# Tuning a minibinder against a Halobacteriovorax oxidoreductase domain protein

Target sequence: MKHLISIILLLFSINIYSINYSKQKVFIGGNVKAPKTYTIEEISKLPQSTADIHDPYSKNKKVRFQGILLADLFKIHANKNSKRIEIIAINDYKVTIDRSFIEKEKMLLAIKGDGSFLTVKEKGPARIVVPGKGELKEGKLAKEGVNWVWFVRSINFL

Starting binder sequence: MSAAELGLDPQYALLPEPKGARALVRYMKELGMTDEDEMREILAQFDPAGTFTDDERMAIIRE

Computed backbone of the complex, before any changes:
């Protein structure tokens, strides 16, 4: 009786932690071969890279972010003459970034941190991280953090 | 006092507005979140200027 109850509770615990990432989506559009919408789960099946970063939005906690390089999204989707990317968050926050900067800075569309899918508290489930030359100062984020887009809704190639 | 006057990232400037708060709630619900207190705490996390009270955040969650 006691061992059977413990086995049942363990099985239920496994099922309880399943989160449906098939609902959250990132739209890829603009100057592309064909527009495409990815779920977060589908992004995890694209070419993956990692970046070990002291996250300036989490008090410089060291995080291993995982996702797809924006340079790899260029290779997969963009037409040859595309030179820039526009990234739009769910709240309409928007940045436009040159392809050369994206490549130089190894900008990442991150979907995981330390092996787990990013939560909303972590500014995910899709978030831009910019591997820096070191820690960003917390008081400088309003200026130096502008390309660390949270809650990414769409990416448009220009 | 705006997010910029507090030295906050410009992304905070849009989240306290009703449109941004509703977008974040929709986003959380689409992920399968059901705990209203957790959603209220997340709305508060992204409202450092205190644009909304907790009662107003709950009203947005329950729309």
């Amino acid at each position: 009786m006691k061992h059977l109850i413990s086995i049942i509770l363990l099985l239920f615990s496994i099922n309880i932690y399943s989160i449906n990432y098939s609902k959250q989506k990132v739209f890829i559009g603009g100057n592309v071969k064909a527009p495409k919408t990815y779920t977060i789960e589908e992004i995890s099946k694209l070419p993956q890279s990692t970046a070990d970063i002291h996250d300036p939005y989490s008090k410089n906690k060291k995080v291993r972010f995982q996702g797809i390089l924006l340079a790899d999204l260029f290779k997969i989707h963009a037409n040859k003459n595309s030179k820039r990317i526009e990234i739009i968050a769910i709240n309409d926050y928007k940045v436009t970034i040159d392809r050369s900067f994206i490549e130089k800075e190894k900008m990442l569309l991150a979907i995981k941190g330390d092996g787990s899918f990013l939560t909303v508290k972590e500014k995910g489930p899709a978030r831009i991280v910019v591997p820096g030359k070191g820690e960003l100062k917390e008081g400088k984020l309003a200026k130096e953090g502008v390309n660390w887009v949270w809650f990414v809704r769409s990416i448009n190639f220009l | 006092m705006s997010a910029a006057e507090l030295g906050l990232d410009p992304q905070y400037a849009l989240l306290p507005e009703p449109k941004g708060a509703r977008a974040l709630v929709r986003y959380m619900k689409e992920l399968g979140m059901t705990d209203e207190d957790e959603m209220r705490e997340i709305l508060a996390q992204f409202d450092p200027a205190g644009t909304f009270t907790d009662d107003e955040r709950m009203a947005i969650i329950r729309e």

The target was an oxidoreductase molybdopterin-binding domain-containing protein from Halobacteriovorax, and the binder was a helical miniprotein of 63 residues. The site consisted mostly of loops. Binder helix 2 lay against target Asn91, Tyr93 and Trp150, helix 3 crossed target Gln24, Ile90, Pro125 and Phe151, and helix 4 met target Lys121 and Lys123.

All structures and binding changes described here were computed rather than measured. Each variant was built on the best design so far, called the incumbent, and compared with it. Mutations always refer to the binder.

## Helices 3 and 4

When introduced together, p.Glu30Ile, p.Leu31Thr, p.Gln45Tyr and p.Phe46Gln were predicted to impair binding severely. Binder Leu31 had rested against target Tyr21, Gln24 and Pro125, and binder Phe46 against target Lys123, Trp150 and Phe151. Making both polar may have removed hydrophobic support, but the variant could not be placed reliably on the target, so its contacts remained unknown.

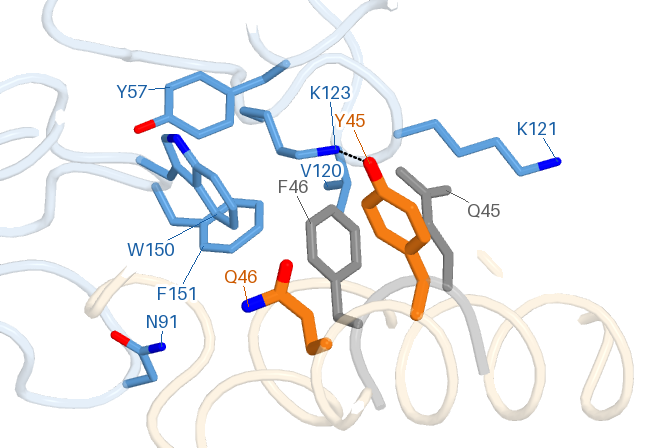
Mutations p.Phe46Gln and p.Gln45Tyr near target Lys121, Lys123, Trp150 and Phe151, with old side chains gray, new ones orange and target residues blue. Each close-up shows one of several predicted models, with close polar atoms joined by dashes; the text follows the consensus of the predictions, so the two can differ.

With p.Ile42Met, the target was expected to be held more weakly. Methionine kept isoleucine's contact with target Lys121 and reached Val120, while binder Glu30 gained a hydrogen bond to target Gln24. However, binder Gln45 lost its hydrogen bond to the target Lys121 backbone. The cost of ordering a flexible, unbranched side chain may also have offset the gains.

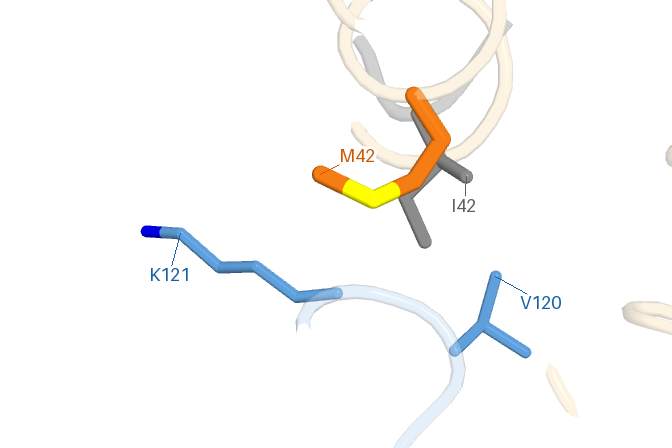
Mutation p.Ile42Met beside target Val120 and Lys121.

For p.Tyr27Ser, the computed verdict was an impaired binder. Tyrosine had spanned target Gln24, Ile90, Pro125 and Phe151, whereas serine reached only Ile90. The binder shifted, and its Leu15, Met28 and Leu31 lost contacts too, suggesting that the ring helped to seat the surrounding interface.

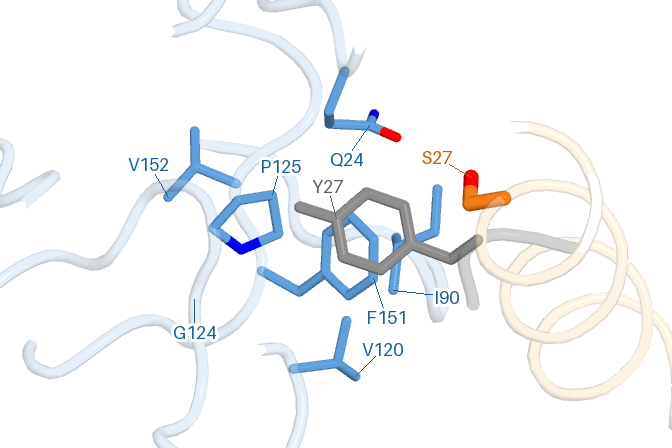
Mutation p.Tyr27Ser among target Gln24, Ile90, Pro125 and Phe151.

When p.Phe46Tyr and p.Phe52Tyr were applied, predicted binding stayed about flat, and the starting design remained the incumbent. Binder Tyr46 preserved the aromatic packing and added hydrogen bonds to the target backbone at Val120, Lys121 and Lys123. Binder position 52 made no lasting contact. A hydroxyl must shed water to enter an interface, which may have cancelled the benefit of the new bonds.

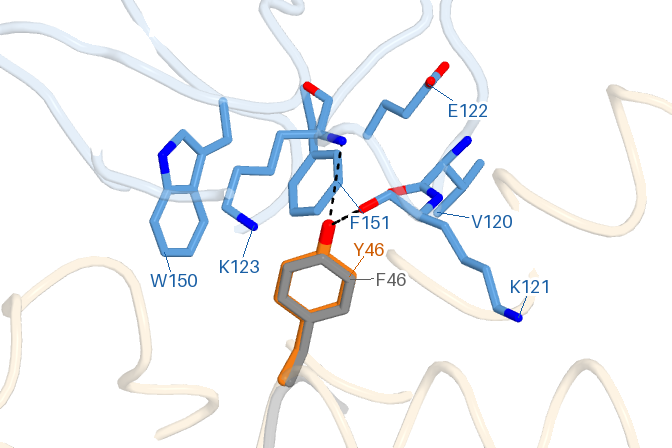
Mutation p.Phe46Tyr with target Val120, Lys121, Lys123, Trp150 and Phe151.

## The rim and the Val120 patch of the target

Under p.Leu14Gln, p.Glu17Thr, p.Gln45Ile and p.Ile61Val, the modelled interaction was favoured, and this variant became the incumbent. Binder Gln14 only grazed target Asn91 and Tyr93, where leucine had packed. Binder Ile45 traded a backbone hydrogen bond for packing against target Lys121, whose long hydrocarbon stem can suit a nonpolar neighbour. Binder positions 17 and 61 stayed off the interface, while Tyr12 gained contact with target Tyr57. No single mutation could be credited.

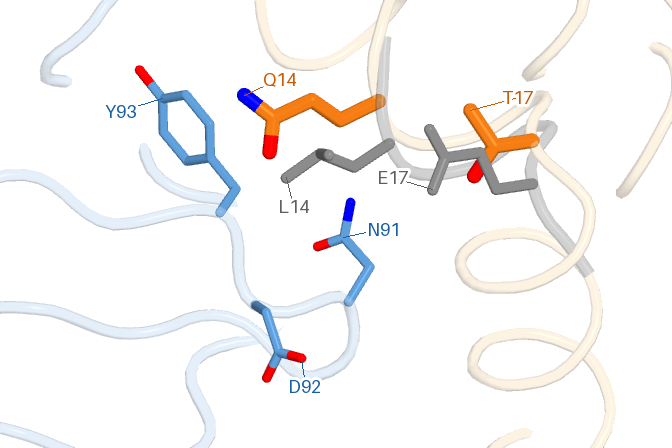
Mutations p.Leu14Gln and p.Glu17Thr with target Asn91, Asp92 and Tyr93.

Introduced into this new incumbent, p.Met28Ala impaired predicted binding. Methionine had reached target Val120, and alanine was too short to hold any contact. Binder Ile42 picked up Val120 instead, but apparently did not replace what the longer side chain on helix 3 had supplied.

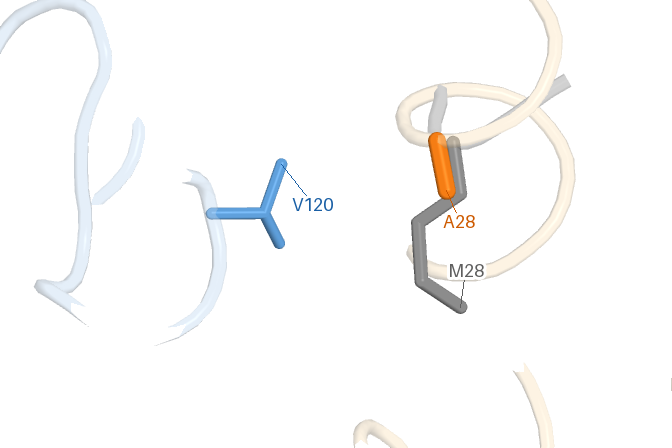
Mutation p.Met28Ala opposite target Val120.

With p.Pro16Ala, the target was expected to be held more tightly, and the mutation was carried forward. Neither residue at this binder loop position touched the target steadily. Elsewhere, binder Asp9, Leu24 and Tyr27 regained contacts with target Trp150, Ile90 and Gln24, respectively, although binder Tyr12 left target Tyr57. Releasing proline's backbone constraint may have let the flanking helices settle better.

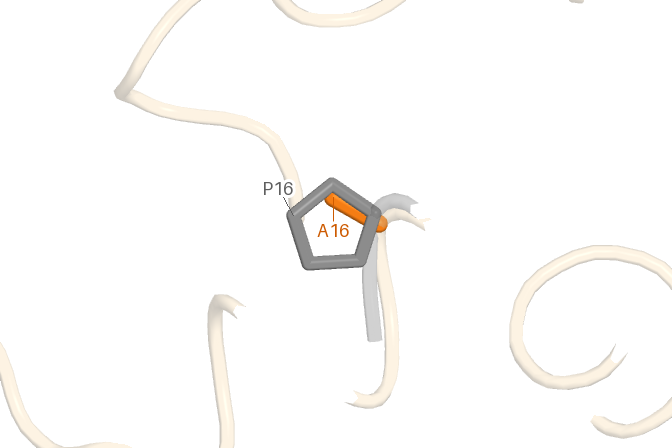
Mutation p.Pro16Ala, with no target residue near enough to be drawn.

## Along helix 3

For p.Asp9Ala, p.Pro10Lys, p.Lys19Arg and p.Leu31Asn, the computed verdict was a roughly equivalent binder, and the incumbent stayed. Binder Ala9 gave up aspartate's hydrogen bond to target Tyr57, and Lys10 retained contact with target Tyr93. Binder Arg19 preserved the salt bridge to target Asp92, while Asn31 exchanged leucine's contacts for packing against target Tyr21 and a hydrogen bond to target Gln24. Gains and losses may have balanced.

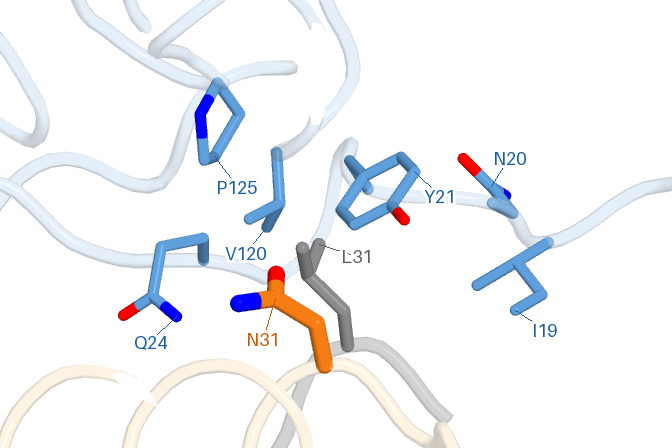
Mutation p.Leu31Asn among target Ile19, Asn20, Tyr21, Gln24 and Pro125.

When p.Gly20Ala, p.Leu24Met, p.Tyr27Met and p.Met28Ile were applied, predicted binding fell sharply. Binder positions 24 and 28 kept their partners, and Ala20 settled against target Asn91. Binder Met27, however, lacked the ring's contacts with target Pro125 and Phe151, and binder Leu31 also left Pro125. Uncovering that patch was a plausible cause, though the mutations were not separated.

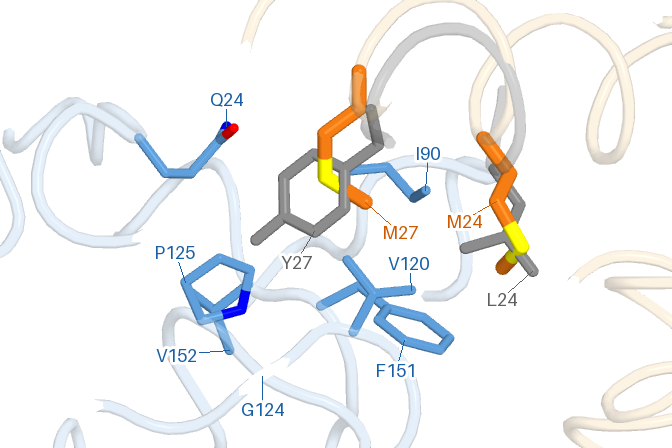
Mutations p.Tyr27Met and p.Leu24Met near target Gln24, Ile90, Pro125 and Phe151.

Under p.Tyr27Gln alone, the modelled interaction was strongly disfavoured. Like serine, glutamine retained only target Ile90, and more distant packing by binder Asp9 also disappeared. A flexible amide seemed a poor substitute for a broad ring on this largely nonpolar surface.

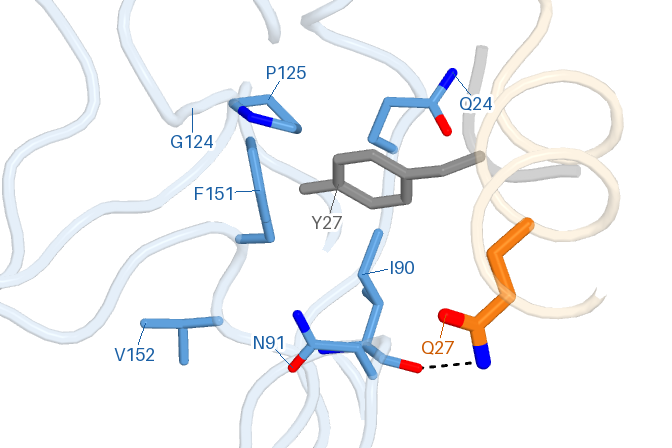
Mutation p.Tyr27Gln with target Gln24, Ile90, Pro125 and Phe151.

## Around target Tyr93 and Trp150

When introduced together, p.Gln11Met, p.Lys19Tyr, p.Glu30Tyr and p.Leu31Ile were predicted to impair binding. Binder Met11 still lay against target Tyr93 and Trp150, but could not reproduce glutamine's hydrogen bonds to the backbone of Trp148 and Trp150. Binder Tyr19 replaced the salt bridge to target Asp92 with a hydrogen bond. Binder Tyr30 met target Lys23, and binder Ile31 touched only target Tyr21. Lost polar pairing and lost leucine packing could both have contributed.

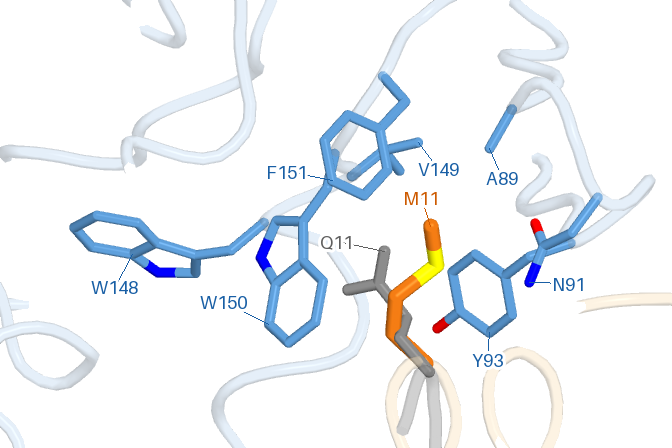
Mutation p.Gln11Met beside target Ala89, Tyr93, Trp148 and Trp150.

With p.Asp9His and p.Phe46Tyr, the target was expected to be held about equally tightly, so neither was kept. Binder His9 bonded to the target backbone at Gly145 and Trp148 in place of the Tyr57 side chain, while binder Gln11 lost its own bond to Trp148. Binder Tyr46 again bonded to the target loop around Lys121. Additional hydrogen bonds thus brought no clear predicted gain, perhaps because some merely displaced others.

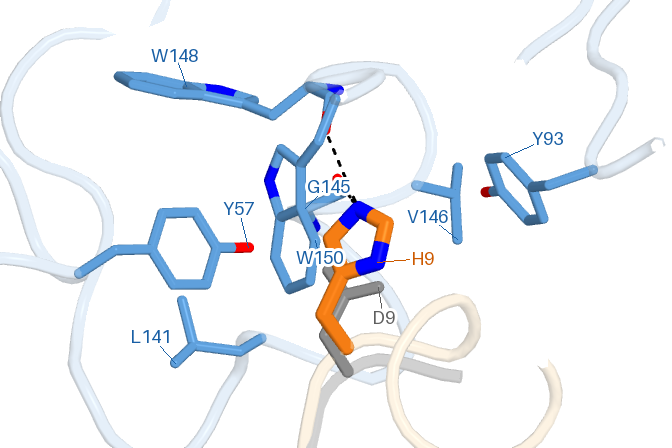
Mutation p.Asp9His among target Tyr57, Tyr93, Gly145, Trp148 and Trp150.

For p.Gln14Phe, p.Lys19Arg, p.Tyr27Phe and p.Leu31Asn, the computed verdict was an impaired binder. The mutations at positions 19 and 31 had appeared in an equivalent variant, which pointed tentatively to the phenylalanines. Binder Phe14 touched target Tyr93, just as glutamine had. Binder Phe27 gained target Val120 but lost Phe151, hinting that even removing the hydroxyl could change how the ring sat.

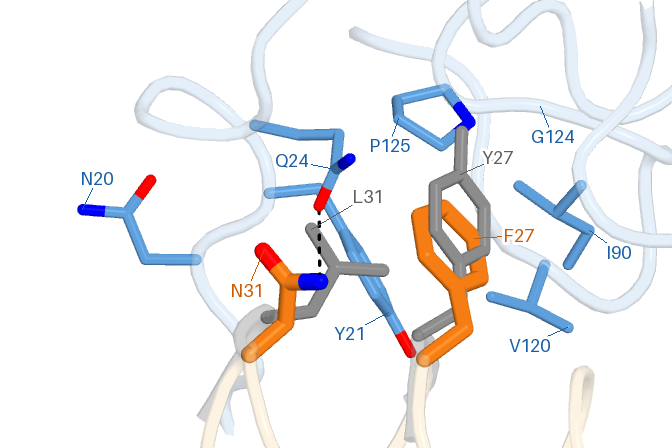
Mutations p.Tyr27Phe and p.Leu31Asn near target Tyr21, Gln24, Ile90, Val120 and Pro125.

When p.Leu8Lys and p.Ala13Lys were applied, predicted binding went up, and both joined the incumbent. Binder position 8 still only brushed target Ala142, and position 13 had no stable partner, so direct contacts did not explain the result. Elsewhere, binder Met1 gained target Leu141 and binder Ala23 gained target Asn91, while other contacts lapsed. Binder Glu5 also approached target Glu138, a repulsion that the added positive charge might have softened.

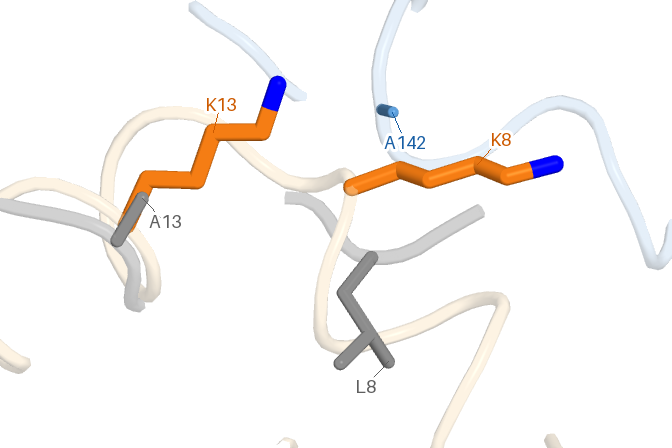
Mutations p.Leu8Lys and p.Ala13Lys with target Ala142.

## The surface around target Ile90 and Phe151

Under p.Tyr12Ile, p.Leu15Tyr, p.Tyr27Glu and p.Phe46Leu, the modelled interaction was strongly disfavoured. Binder Ile12 lost target Tyr57, binder Leu46 lost target Lys123, and binder Glu27 held only target Ile90. Binder Tyr15 added a hydrogen bond to target Asn91 and contact with Ile90. Those gains were probably outweighed by the loss of aromatic packing and the arrival of a charge beside nonpolar residues.

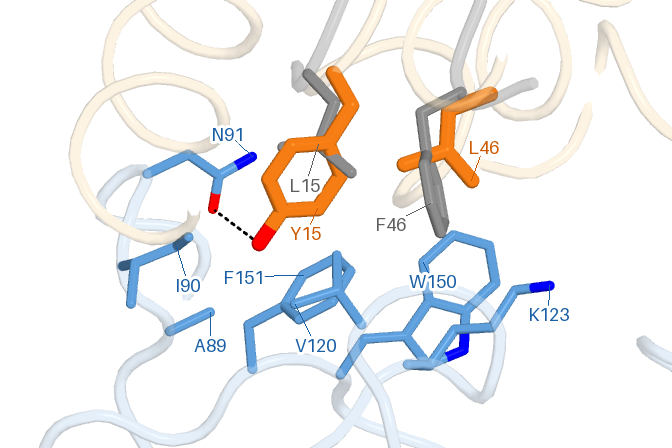
Mutations p.Leu15Tyr and p.Phe46Leu near target Ile90, Asn91, Lys123, Trp150 and Phe151.

Introduced alone, p.Tyr27Arg was predicted to impair binding severely. Arginine kept only target Ile90 from tyrosine's packing partners and brought its positive charge close to target Arg153. Repulsion probably compounded the loss of the ring.

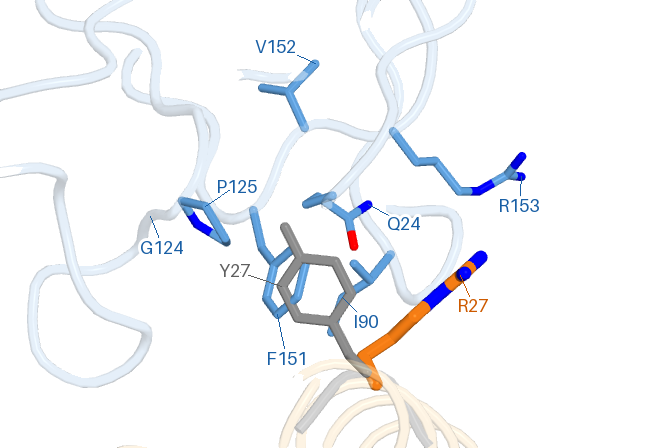
Mutation p.Tyr27Arg with target Ile90, Pro125, Phe151 and Arg153.

## The contact faces of helices 2 and 4

With p.Met1Arg, p.Lys8Leu, p.Gln11Phe and p.Leu15Thr, the target was expected to be held more weakly. Binder Arg1 lost methionine's contacts with target Glu138 and Leu141, and position 8 gave up its recently acquired charge. Binder Phe11 packed more widely but lacked glutamine's bonds to the target backbone. Binder Thr15 bonded to target Asn91 while abandoning Trp150 and Phe151. Any of these losses could have mattered.

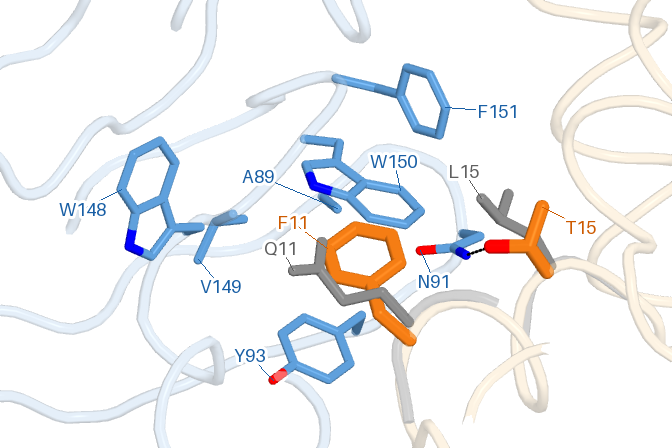
Mutations p.Gln11Phe and p.Leu15Thr among target Asn91, Tyr93, Trp148, Trp150 and Phe151.

For p.Gln11Trp and p.Gln14Lys, the computed verdict was an impaired binder. Binder Trp11 added target Ala89 and Val149 and kept the bond to the Trp148 backbone, but lost the bond to Trp150. Binder Lys14 still touched target Tyr93. Glutamine's compact amide, which both donates and accepts hydrogen bonds, seemed to suit position 11 better than nonpolar bulk, although it was never replaced alone.

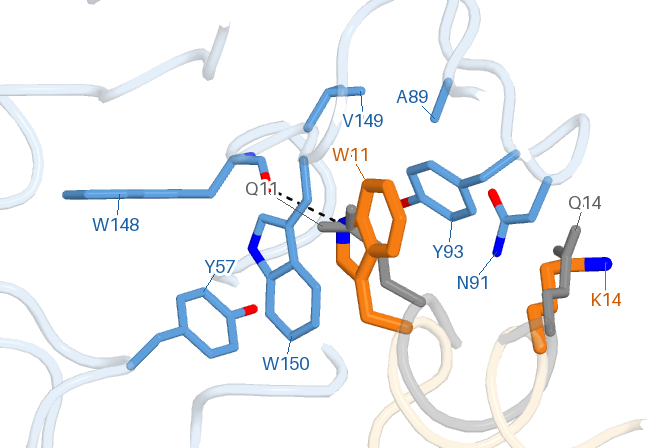
Mutations p.Gln11Trp and p.Gln14Lys near target Ala89, Tyr93, Trp148, Val149 and Trp150.

When p.Ile42Leu was applied, predicted binding stayed about flat, and the incumbent was retained. Leucine kept target Lys121 and added Val120, as methionine had, so reaching Val120 from here did not appear sufficient for a gain. A branched side chain may have been easier to accommodate than methionine, though the two were tried on different incumbents.

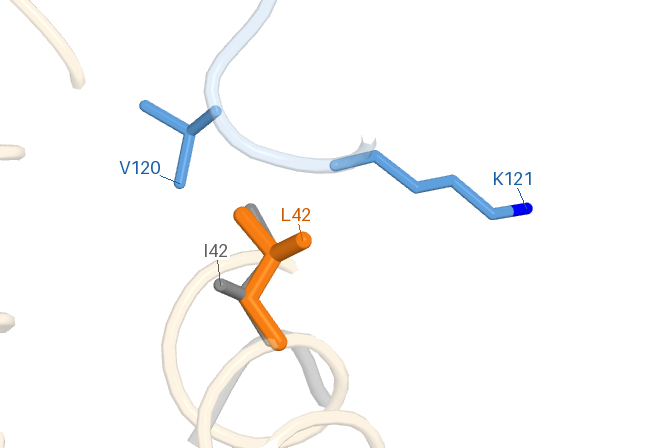
Mutation p.Ile42Leu beside target Val120 and Lys121.

## The whole interface

The best design carried p.Leu8Lys, p.Ala13Lys, p.Leu14Gln, p.Pro16Ala, p.Glu17Thr, p.Gln45Ile and p.Ile61Val. It was predicted to bind far better than the starting design, and its interface was modelled with confidence.

Final binder sequence: MSAAELGKDPQYKQLATPKGARALVRYMKELGMTDEDEMREILAIFDPAGTFTDDERMAIVRE

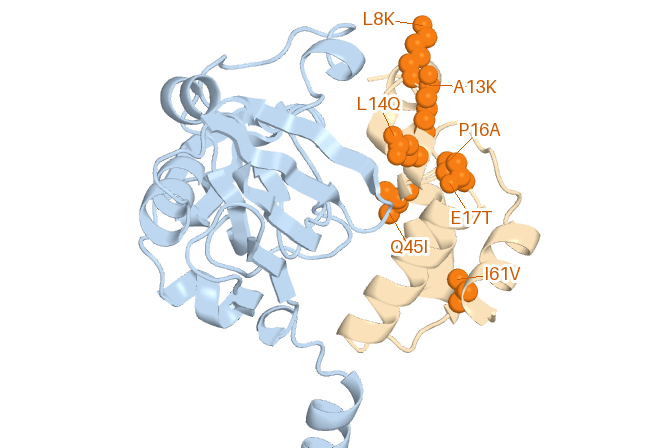
The final complex, with the target pale blue, the binder pale orange and side chains that differ from the start shown as orange spheres.

The predictions most clearly favoured tyrosine at binder position 27, covering target Gln24, Ile90, Pro125 and Phe151. Every replacement lost Phe151 and belonged to a poorer variant. They also favoured a long nonpolar side chain at binder position 28 for target Val120, and isoleucine or leucine at 42 for target Lys121.

Combined mutations gave less direct support for glutamine at binder position 11, bonded to the target backbone, and leucine at 15 with phenylalanine or tyrosine at 46, against target Trp150 and Phe151. Lysine or arginine at binder position 19 maintained the pairing with target Asp92.

The predicted gains came from variants that left this core in place and changed its surroundings: alanine for proline at binder position 16, lysines at 8 and 13 together, and the group that included Ile45. The predictions argued against small, flexible or charged residues at binder position 27, truncation at 28 and, more tentatively, bulky hydrophobic residues at 11, even where these offered extra packing.